Client: The target is an EthD domain-containing protein from Rhodococcus: MVKVVALINARADISKKEFSDHWRNVHHDLVWELPGLLRYVQNHALEHTRDWPFDGMAELWFESNKAVSLAFSSPESEPMRADEKNFIGSMNWFLVEEVERRRPNPPFPATRGPR

The starting nanobody, numbered sequentially along its chain, is: QVQLVESGGALVQPGGSLRLSCAASGFTFKFVSMRWYRQAPGKEREWVAAIDVAGDRATYEDSVKGRFTISRDDARNTVYLQMNSLKPEDTAVYYCAAGILTDDVAVLFSRGFIHWGQGTQVTVSS

Predicted structure:
């Protein structure tokens, strides 16, 4: 299992709302056309008074490095890449391995909550 | 090493048709997805059409859907672009492109896997 993480910023000539709306409603359908894509998650930066370093983060899961290569070299990748120009101003990406951490079983029942 | 040679570009009238060809060598053609791009004067190079390795799936830029058809002949190592109902807006240098599979995913994302031909000029004018 391999995950592609893409860190993206909006084009300078559109609003953050326009960026988010296009990503949610238009670009999403094009990403699902990638062959071998197993899961797709969009992380939209929340409105805030702080200046976030990125406007969003996309996560795409594939079976293997080979599956990523096949997807991004496929004809189905071209409509997606062409549409990126409509809303993405910059994009940086890397491959990750997920390491899930789980709460260990306690020696007796515990309640979740702040103290 | 990778060689792509486009041909068939011409001056045509609006509403006319043209067939572009691209002869490929230096790689195993039947394992490589193929593409056409174009570049109009003063504009960036843009994707036009793509076809998968089996020739079963093709994708098209919206402005050419229904007018252009990409196809491949693996026996001749050749990809084609049939262009019908040509418009002045189709005037551009047309480039054949090979998306050569690589183990280096960073190259795929940077589009370093794309190899280009020299281009062939298509002019649509009265």
């Amino acid at each position: 299992m391999v995950k592609v993480v893409a860190l993206i910023n909006a084009r300078a000539d559109i609003s953050k709302k326009e960026f988010s709306d296009h990503w949610r409603n238009v670009h999403h359908d094009l990403v699902w056309e990638l062959p071998g894509l197993l899961r797709y998650v969009q992380n939209h930066a929340l409105e805030h008074t702080r200046d976030w370093p990125f406007d969003g983060m996309a996560e795409l899961w594939f079976e293997s490095n080979k599956a990523v290569s096949l997807a991004f070299s496929s004809p189905e990748s071209e409509p997606m890449r062409a549409d990126e120009k409509n809303f993405i101003g910059s994009m940086n990406w890397f491959l990750v391995e997920e390491v899930e951490r789980r709460r260990p079983n306690p020696p007796f029942p515990a309640t979740r909550g702040p103290r | 090493q990778v060689q792509l040679v486009e041909s068939g570009g011409a001056l045509v009238q609006p509403g006319g048709s043209l067939r572009l060809s691209c002869a490929a060598s230096g790689f195993t053609f039947k394992f490589v997805s193929m593409r056409w791009y174009r570049q109009a004067p003063g504009k960036e190079r843009e994707w036009v059409a793509a076809i998968d390795v089996a020739g079963d799936r093709a994708t098209y830029e919206d402005s050419v859907k229904g007018r252009f058809t990409i196809s491949r002949d693996d026996a001749r190592n050749t990809v084609y672009l049939q262009m019908n109902s040509l418009k002045p807006e189709d005037t551009a240098v047309y480039y054949c492109a090979a998306g050569i599979l690589t183990d280096d995913v960073a190259v795929l994302f940077s589009r370093g896997f794309i190899h280009w031909g020299q281009g062939t000029q298509v002019t649509v004018s009265s």

Consultant: All structures and binding changes here come from computational prediction, not measurement.

Client: What does R57N/T102N in the binder do to the strength of the complex?

Consultant: It is predicted to weaken it greatly. In the starting binder, CDR2 Arg57 forms a salt bridge with target Glu76, and the backbone of CDR3 Thr102 hydrogen-bonds to target Ser69. The variant has no reliable pose. Asparagine can keep a backbone bond but not a salt bridge, so the lost charge is the likelier cause.

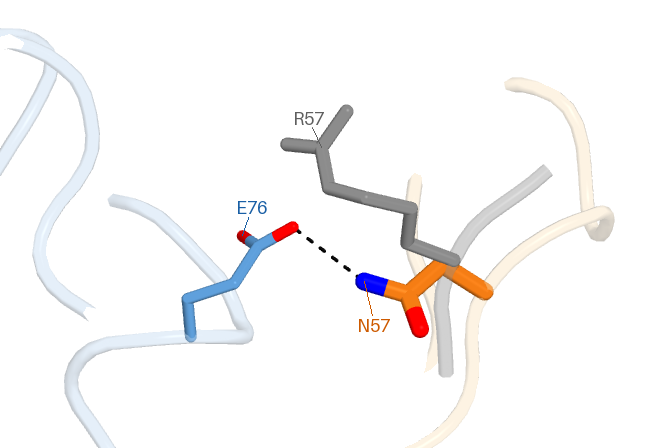
R57N beside target Glu76, with the old side chain gray, the new one orange and the target blue. Each close-up shows one of several predicted models, with close polar atoms joined by dashes; the text goes by what most predictions agree on, which may be fewer bonds.

Client: Rank R35Q/D52P/L108I/F109E against the starting design: which binds more strongly?

Consultant: The starting design, by a wide predicted margin. Its CDR1 Arg35 pairs with target Glu78 and hydrogen-bonds to the target backbone at Ser73 and Ser74. CDR2 Asp52 rests on target Pro75, CDR3 Leu108 on target Ser69, and CDR3 Phe109 on target Val4, Phe72 and Trp93. The variant cannot be placed confidently, but removing the arginine and putting a charge on that hydrophobic patch could both hurt.

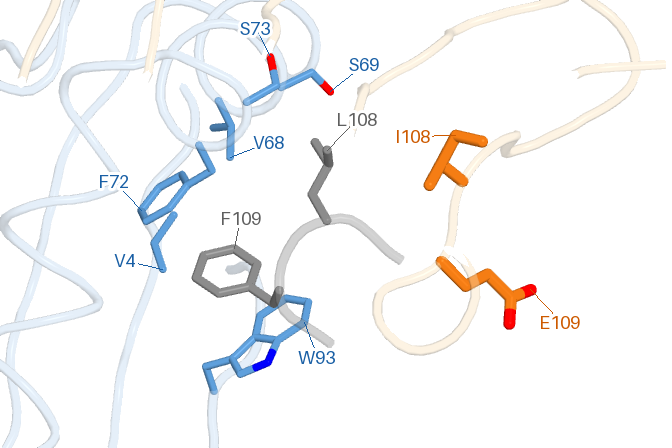
F109E/L108I laid onto the earlier pose, near target Val4, Ser69, Phe72 and Trp93.

Client: Where does S33Q/I51R/F109L/F113M land relative to the best design so far?

Consultant: Far below it in the predictions. CDR1 Ser33 originally hydrogen-bonds to the backbone of target Ser73, a residue CDR3 Phe113 also touches, while CDR2 Ile51 only grazes target Pro75. Longer side chains at binder positions 33 and 51 may crowd this stretch, but without a dependable pose no single edit can be blamed.

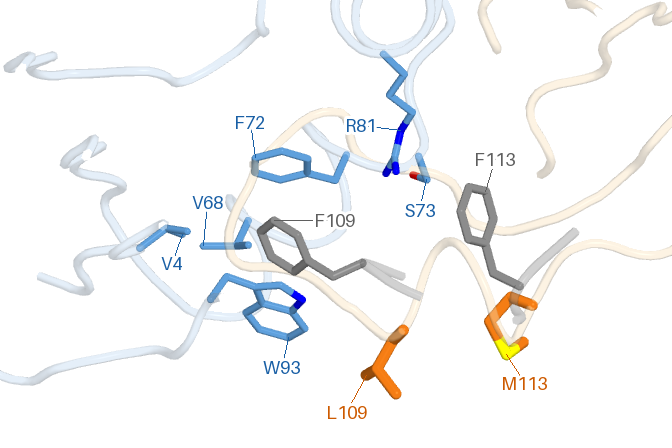
F109L/F113M laid onto the earlier pose, near target Phe72, Ser73 and Trp93.

Client: Can R35H/F109Y be regarded as beneficial for engaging the target?

Consultant: No, it is predicted to be very detrimental, and its placement is uncertain. Histidine is shorter than arginine and mostly neutral, so it probably cannot replace the bridge to target Glu78. Tyrosine also brings a hydroxyl to the target's hydrophobic patch.

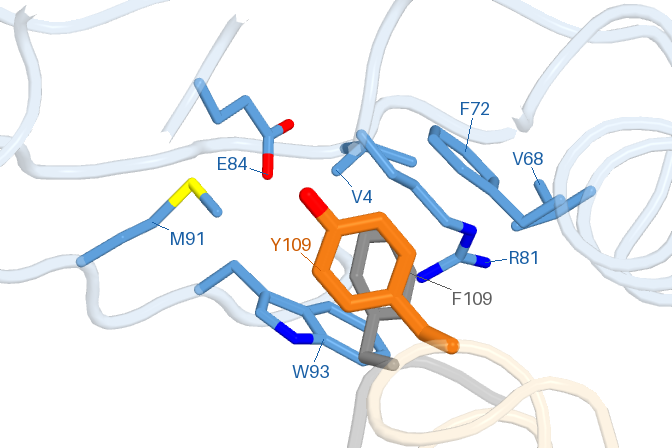
F109Y among target Val4, Phe72, Met91 and Trp93.

Client: State how R35K/A50V/G99Y/L108Y alters the interaction.

Consultant: The modelled interaction is greatly diminished, with no trustworthy pose. Lysine keeps the charge of binder Arg35 but lacks its branched hydrogen-bonding head. The other edits add bulk, which may not fit where CDR2 Ala50 meets target Pro75, where binder Leu108 meets target Ser69, or at CDR3 Gly99, which has no steady target contact.

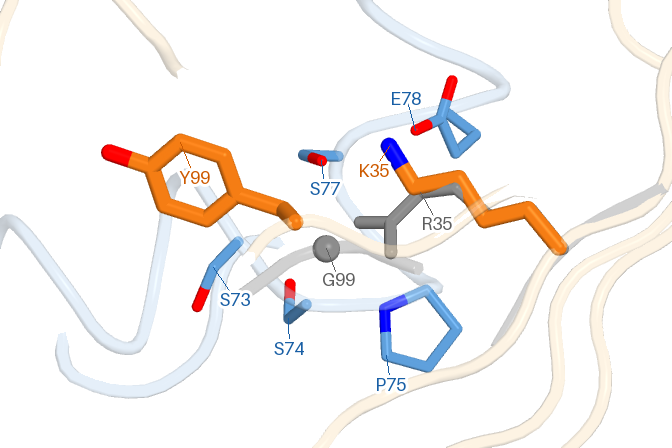
R35K/G99Y laid onto the earlier pose, near target Ser73, Ser74 and Glu78.

Client: My colleagues disagree over whether R57Q binds more poorly or more strongly than the best design so far. What is your opinion?

Consultant: It is predicted to bind far more poorly. Glutamine is polar but cannot form binder Arg57's salt bridge with target Glu76, and no clear pose remains. Because this edit stands alone, it suggests that the charge pair matters.

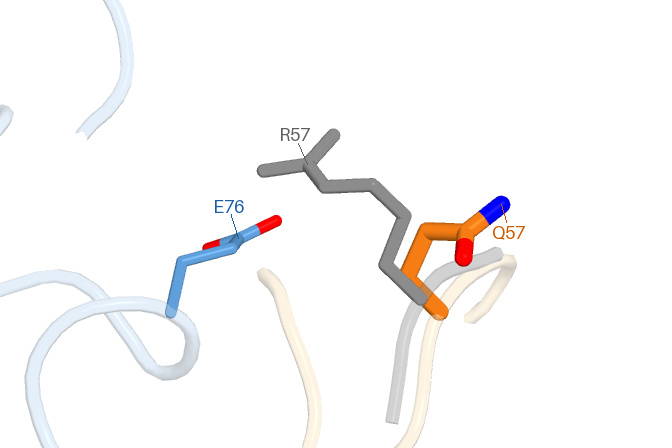
R57Q beside target Glu76.

Client: What does R35K/F109N do to the strength of the complex?

Consultant: It weakens the modelled complex. The new contacts are uncertain, but lysine may not hold target Glu78 and the nearby backbone at once, and asparagine offers little nonpolar surface to target Phe72 and Trp93.

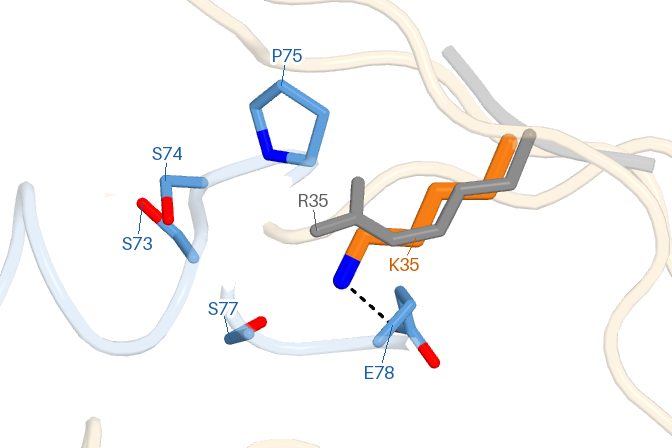
R35K near target Ser73, Ser74 and Glu78.

Client: Rank A50V/F109E/R111D/F113I against the best design so far.

Consultant: The starting design, still the best so far, is predicted to bind much more strongly. Its CDR3 Arg111 pairs with target Glu78 while lying against the like-charged target Arg81. Aspartate might suit the latter but repel the former, and binder position 109 again puts a charge on hydrophobic residues. With no settled pose, these remain possibilities.

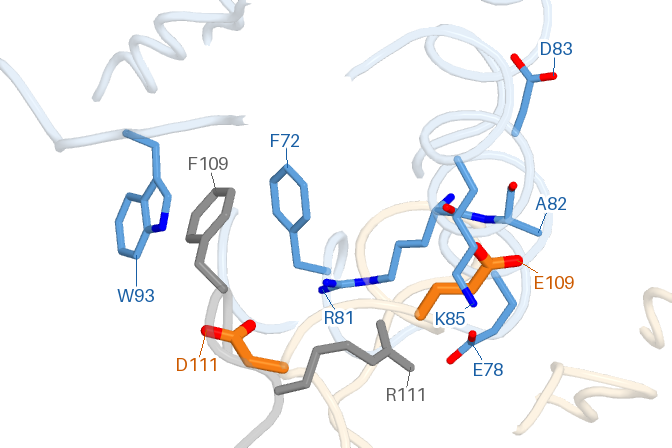
F109E/R111D laid onto the earlier pose, near target Phe72, Glu78, Arg81 and Trp93.

Client: Where does T59L land relative to the best design so far?

Consultant: Above it in the predictions, so it is carried forward. CDR2 Thr59 touches target Pro75 and Pro79 and hydrogen-bonds to the Pro75 backbone. Leucine gives up that bond but lies against both prolines and target Glu76, suggesting that nonpolar coverage compensates. Elsewhere, binder Arg57 gains a salt bridge to target Glu33, framework Arg45 gains a backbone hydrogen bond to target Lys85, and binder Ser33 replaces Asp52 against target Pro75.

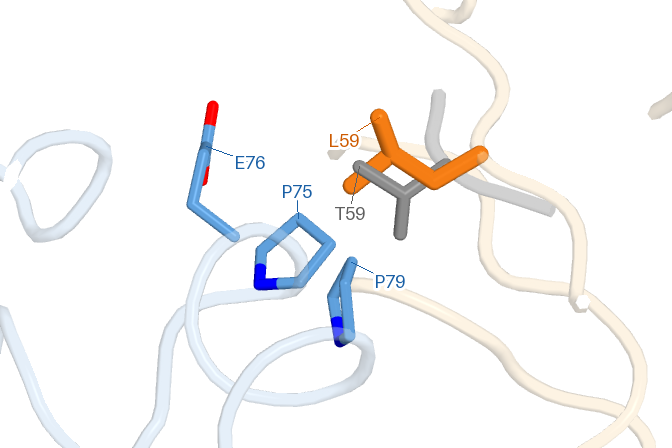
T59L beside target Pro75, Glu76 and Pro79.

Client: Can D52W/V105F be regarded as beneficial?

Consultant: No, it is predicted to be inconsequential and is not kept. Where binder Asp52 now only brushes target Pro75, tryptophan covers both it and target Glu76. CDR3 Val105 touches target Val68 and Leu95, and phenylalanine adds target Asn65. However, binder Leu59 leaves target Pro75 and Glu76, and the bridge to target Glu33 disappears, so gains and losses may cancel.

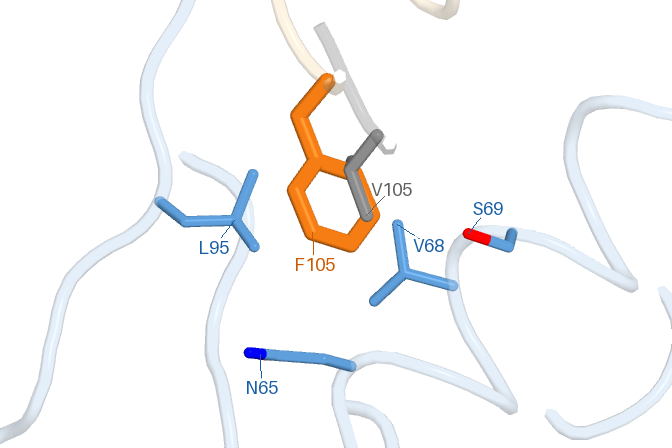
V105F near target Asn65, Val68 and Leu95.

Client: State how F109L alone alters the interaction.

Consultant: It leaves predicted binding about the same and is not kept. Leucine loses target Val4 but still meets target Phe72 and Trp93, while binder Ser33 regains its bond to target Ser73. Binder position 109 apparently does not need an aromatic ring.

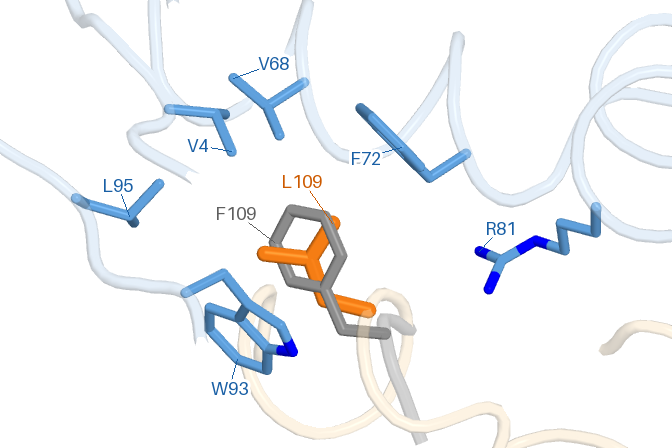
F109L near target Val4, Phe72 and Trp93.

Client: My colleagues also disagree about R35D/D52F/D103T/F109L. Does it bind more poorly or more strongly than the best design so far?

Consultant: Far more poorly, by prediction, with no reliable pose. Binder Asp52 and CDR3 Asp103 only skim the target, and F109L is tolerated alone. Suspicion therefore falls on R35D, which puts a negative charge beside target Glu78, though that edit is not isolated.

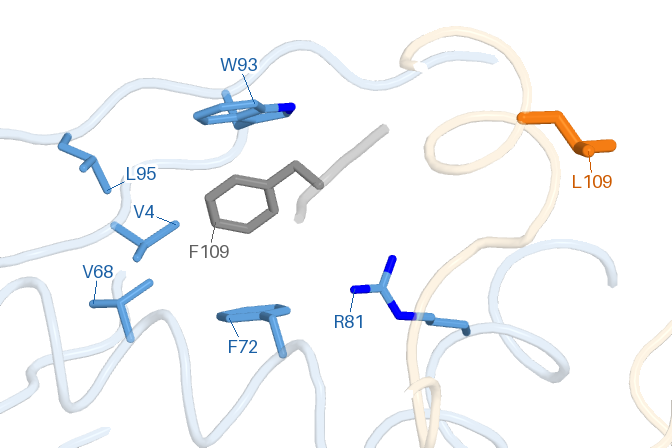
F109L laid onto the earlier pose, near target Val4, Phe72 and Trp93.

Client: What does D52S/L59T/G99A/F109L do to the strength of the complex?

Consultant: It strengthens the modelled complex, and all four edits are carried forward. Binder Ser52 settles against target Pro75, binder Ala99 just reaches target Ser73, and binder Leu109 holds target Phe72 and Trp93. The restored binder Thr59 recovers its bond to the target Pro75 backbone, while the links to target Glu33 and Lys85 vanish. Small side chains may fit this surface snugly, but the credit belongs to the combination.

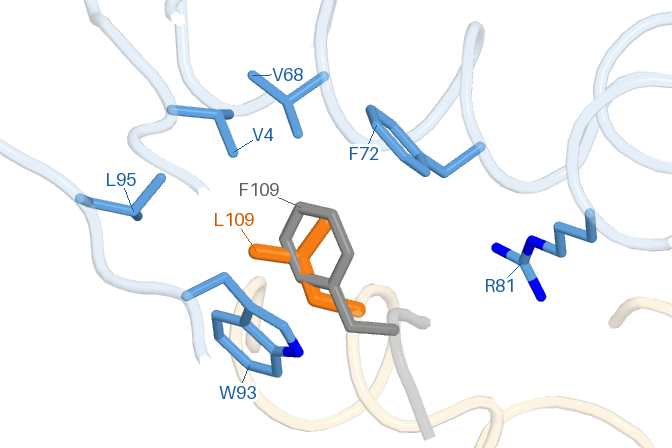
F109L among target Val4, Phe72, Trp93 and Leu95.

Client: Rank A50M/R57H/V105N/F113T against the best design so far.

Consultant: The best design so far is expected to bind much more strongly. The variant has no dependable pose. Histidine probably forfeits the bridge to target Glu76, consistent with R57Q. Methionine may crowd target Pro75, and the two polar replacements remove hydrophobic surface facing target Val68, Leu95 and Ser73.

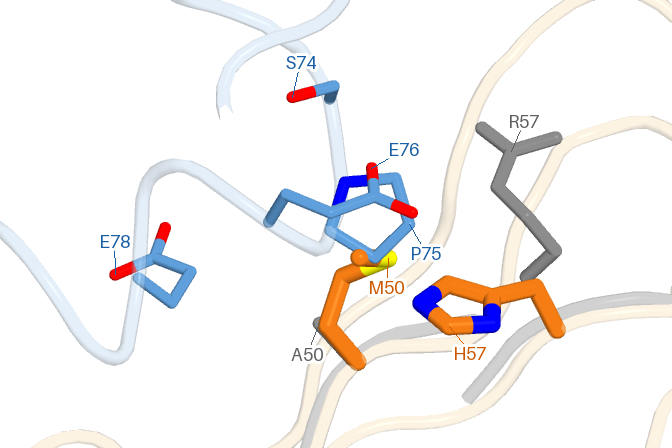
A50M/R57H laid onto the earlier pose, near target Pro75 and Glu76.

Client: Where does F29E/G112D land relative to the best design so far?

Consultant: Above it in the predictions, so both edits are kept. Neither CDR1 position 29 nor CDR3 position 112 contacts the target steadily, before or after, so direct contacts do not explain the gain. Binder Val32 now meets target Leu70 and Ser73, and binder Ser33 bonds to the target Ser73 backbone, perhaps because the loops shift.

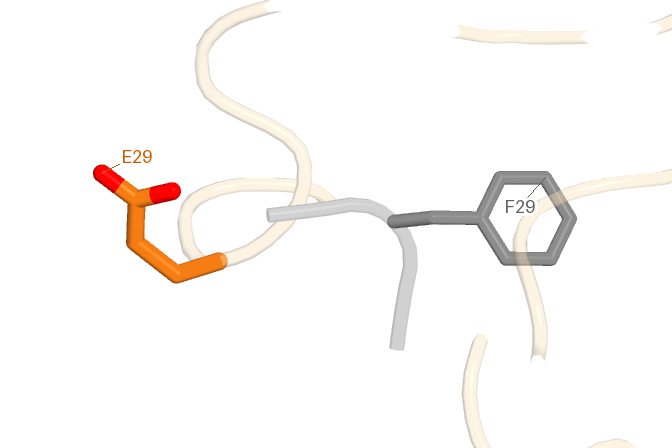
F29E with the old binder laid onto the new pose, and no target residue close enough to draw.

Client: Which design is best overall?

Consultant: The one carrying F29E/D52S/G99A/F109L/G112D, which has a confidently modelled interface and is predicted to bind far better than the start: QVQLVESGGALVQPGGSLRLSCAASGFTEKFVSMRWYRQAPGKEREWVAAISVAGDRATYEDSVKGRFTISRDDARNTVYLQMNSLKPEDTAVYYCAAAILTDDVAVLLSRDFIHWGQGTQVTVSS

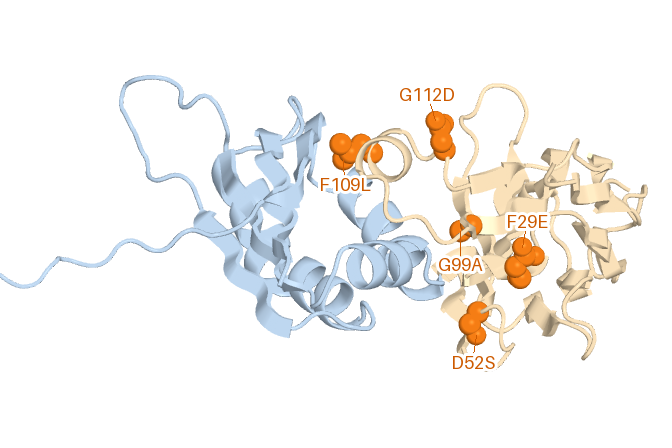
The final complex, with the target pale blue, the binder pale orange and side chains that differ from the start as orange spheres.

Client: What does this target want from a binder?

Consultant: The predictions favor arginines at binder positions 35 and 57, paired with target Glu78 and Glu76 respectively. Every variant replacing either fares worse, though only position 57 is edited alone. Framework Tyr37 and Trp47 add a hydrogen bond and packing at target Glu78.

Around target Ser73 and Pro75, the favored design uses small binder residues: Ser33, Ala50, Ser52, Thr59 and Ala99. Leucine also suits position 59, and tryptophan at 52 is tolerated alongside V105F. CDR3 supplies hydrophobic packing through Leu101, Val105, Leu108 and Phe113, with leucine or phenylalanine at 109 against target Trp93.

The predictions argue against removing either arginine and, less directly, against polar or charged residues at binder position 109 or extra bulk at 50, which appear only in combined edits.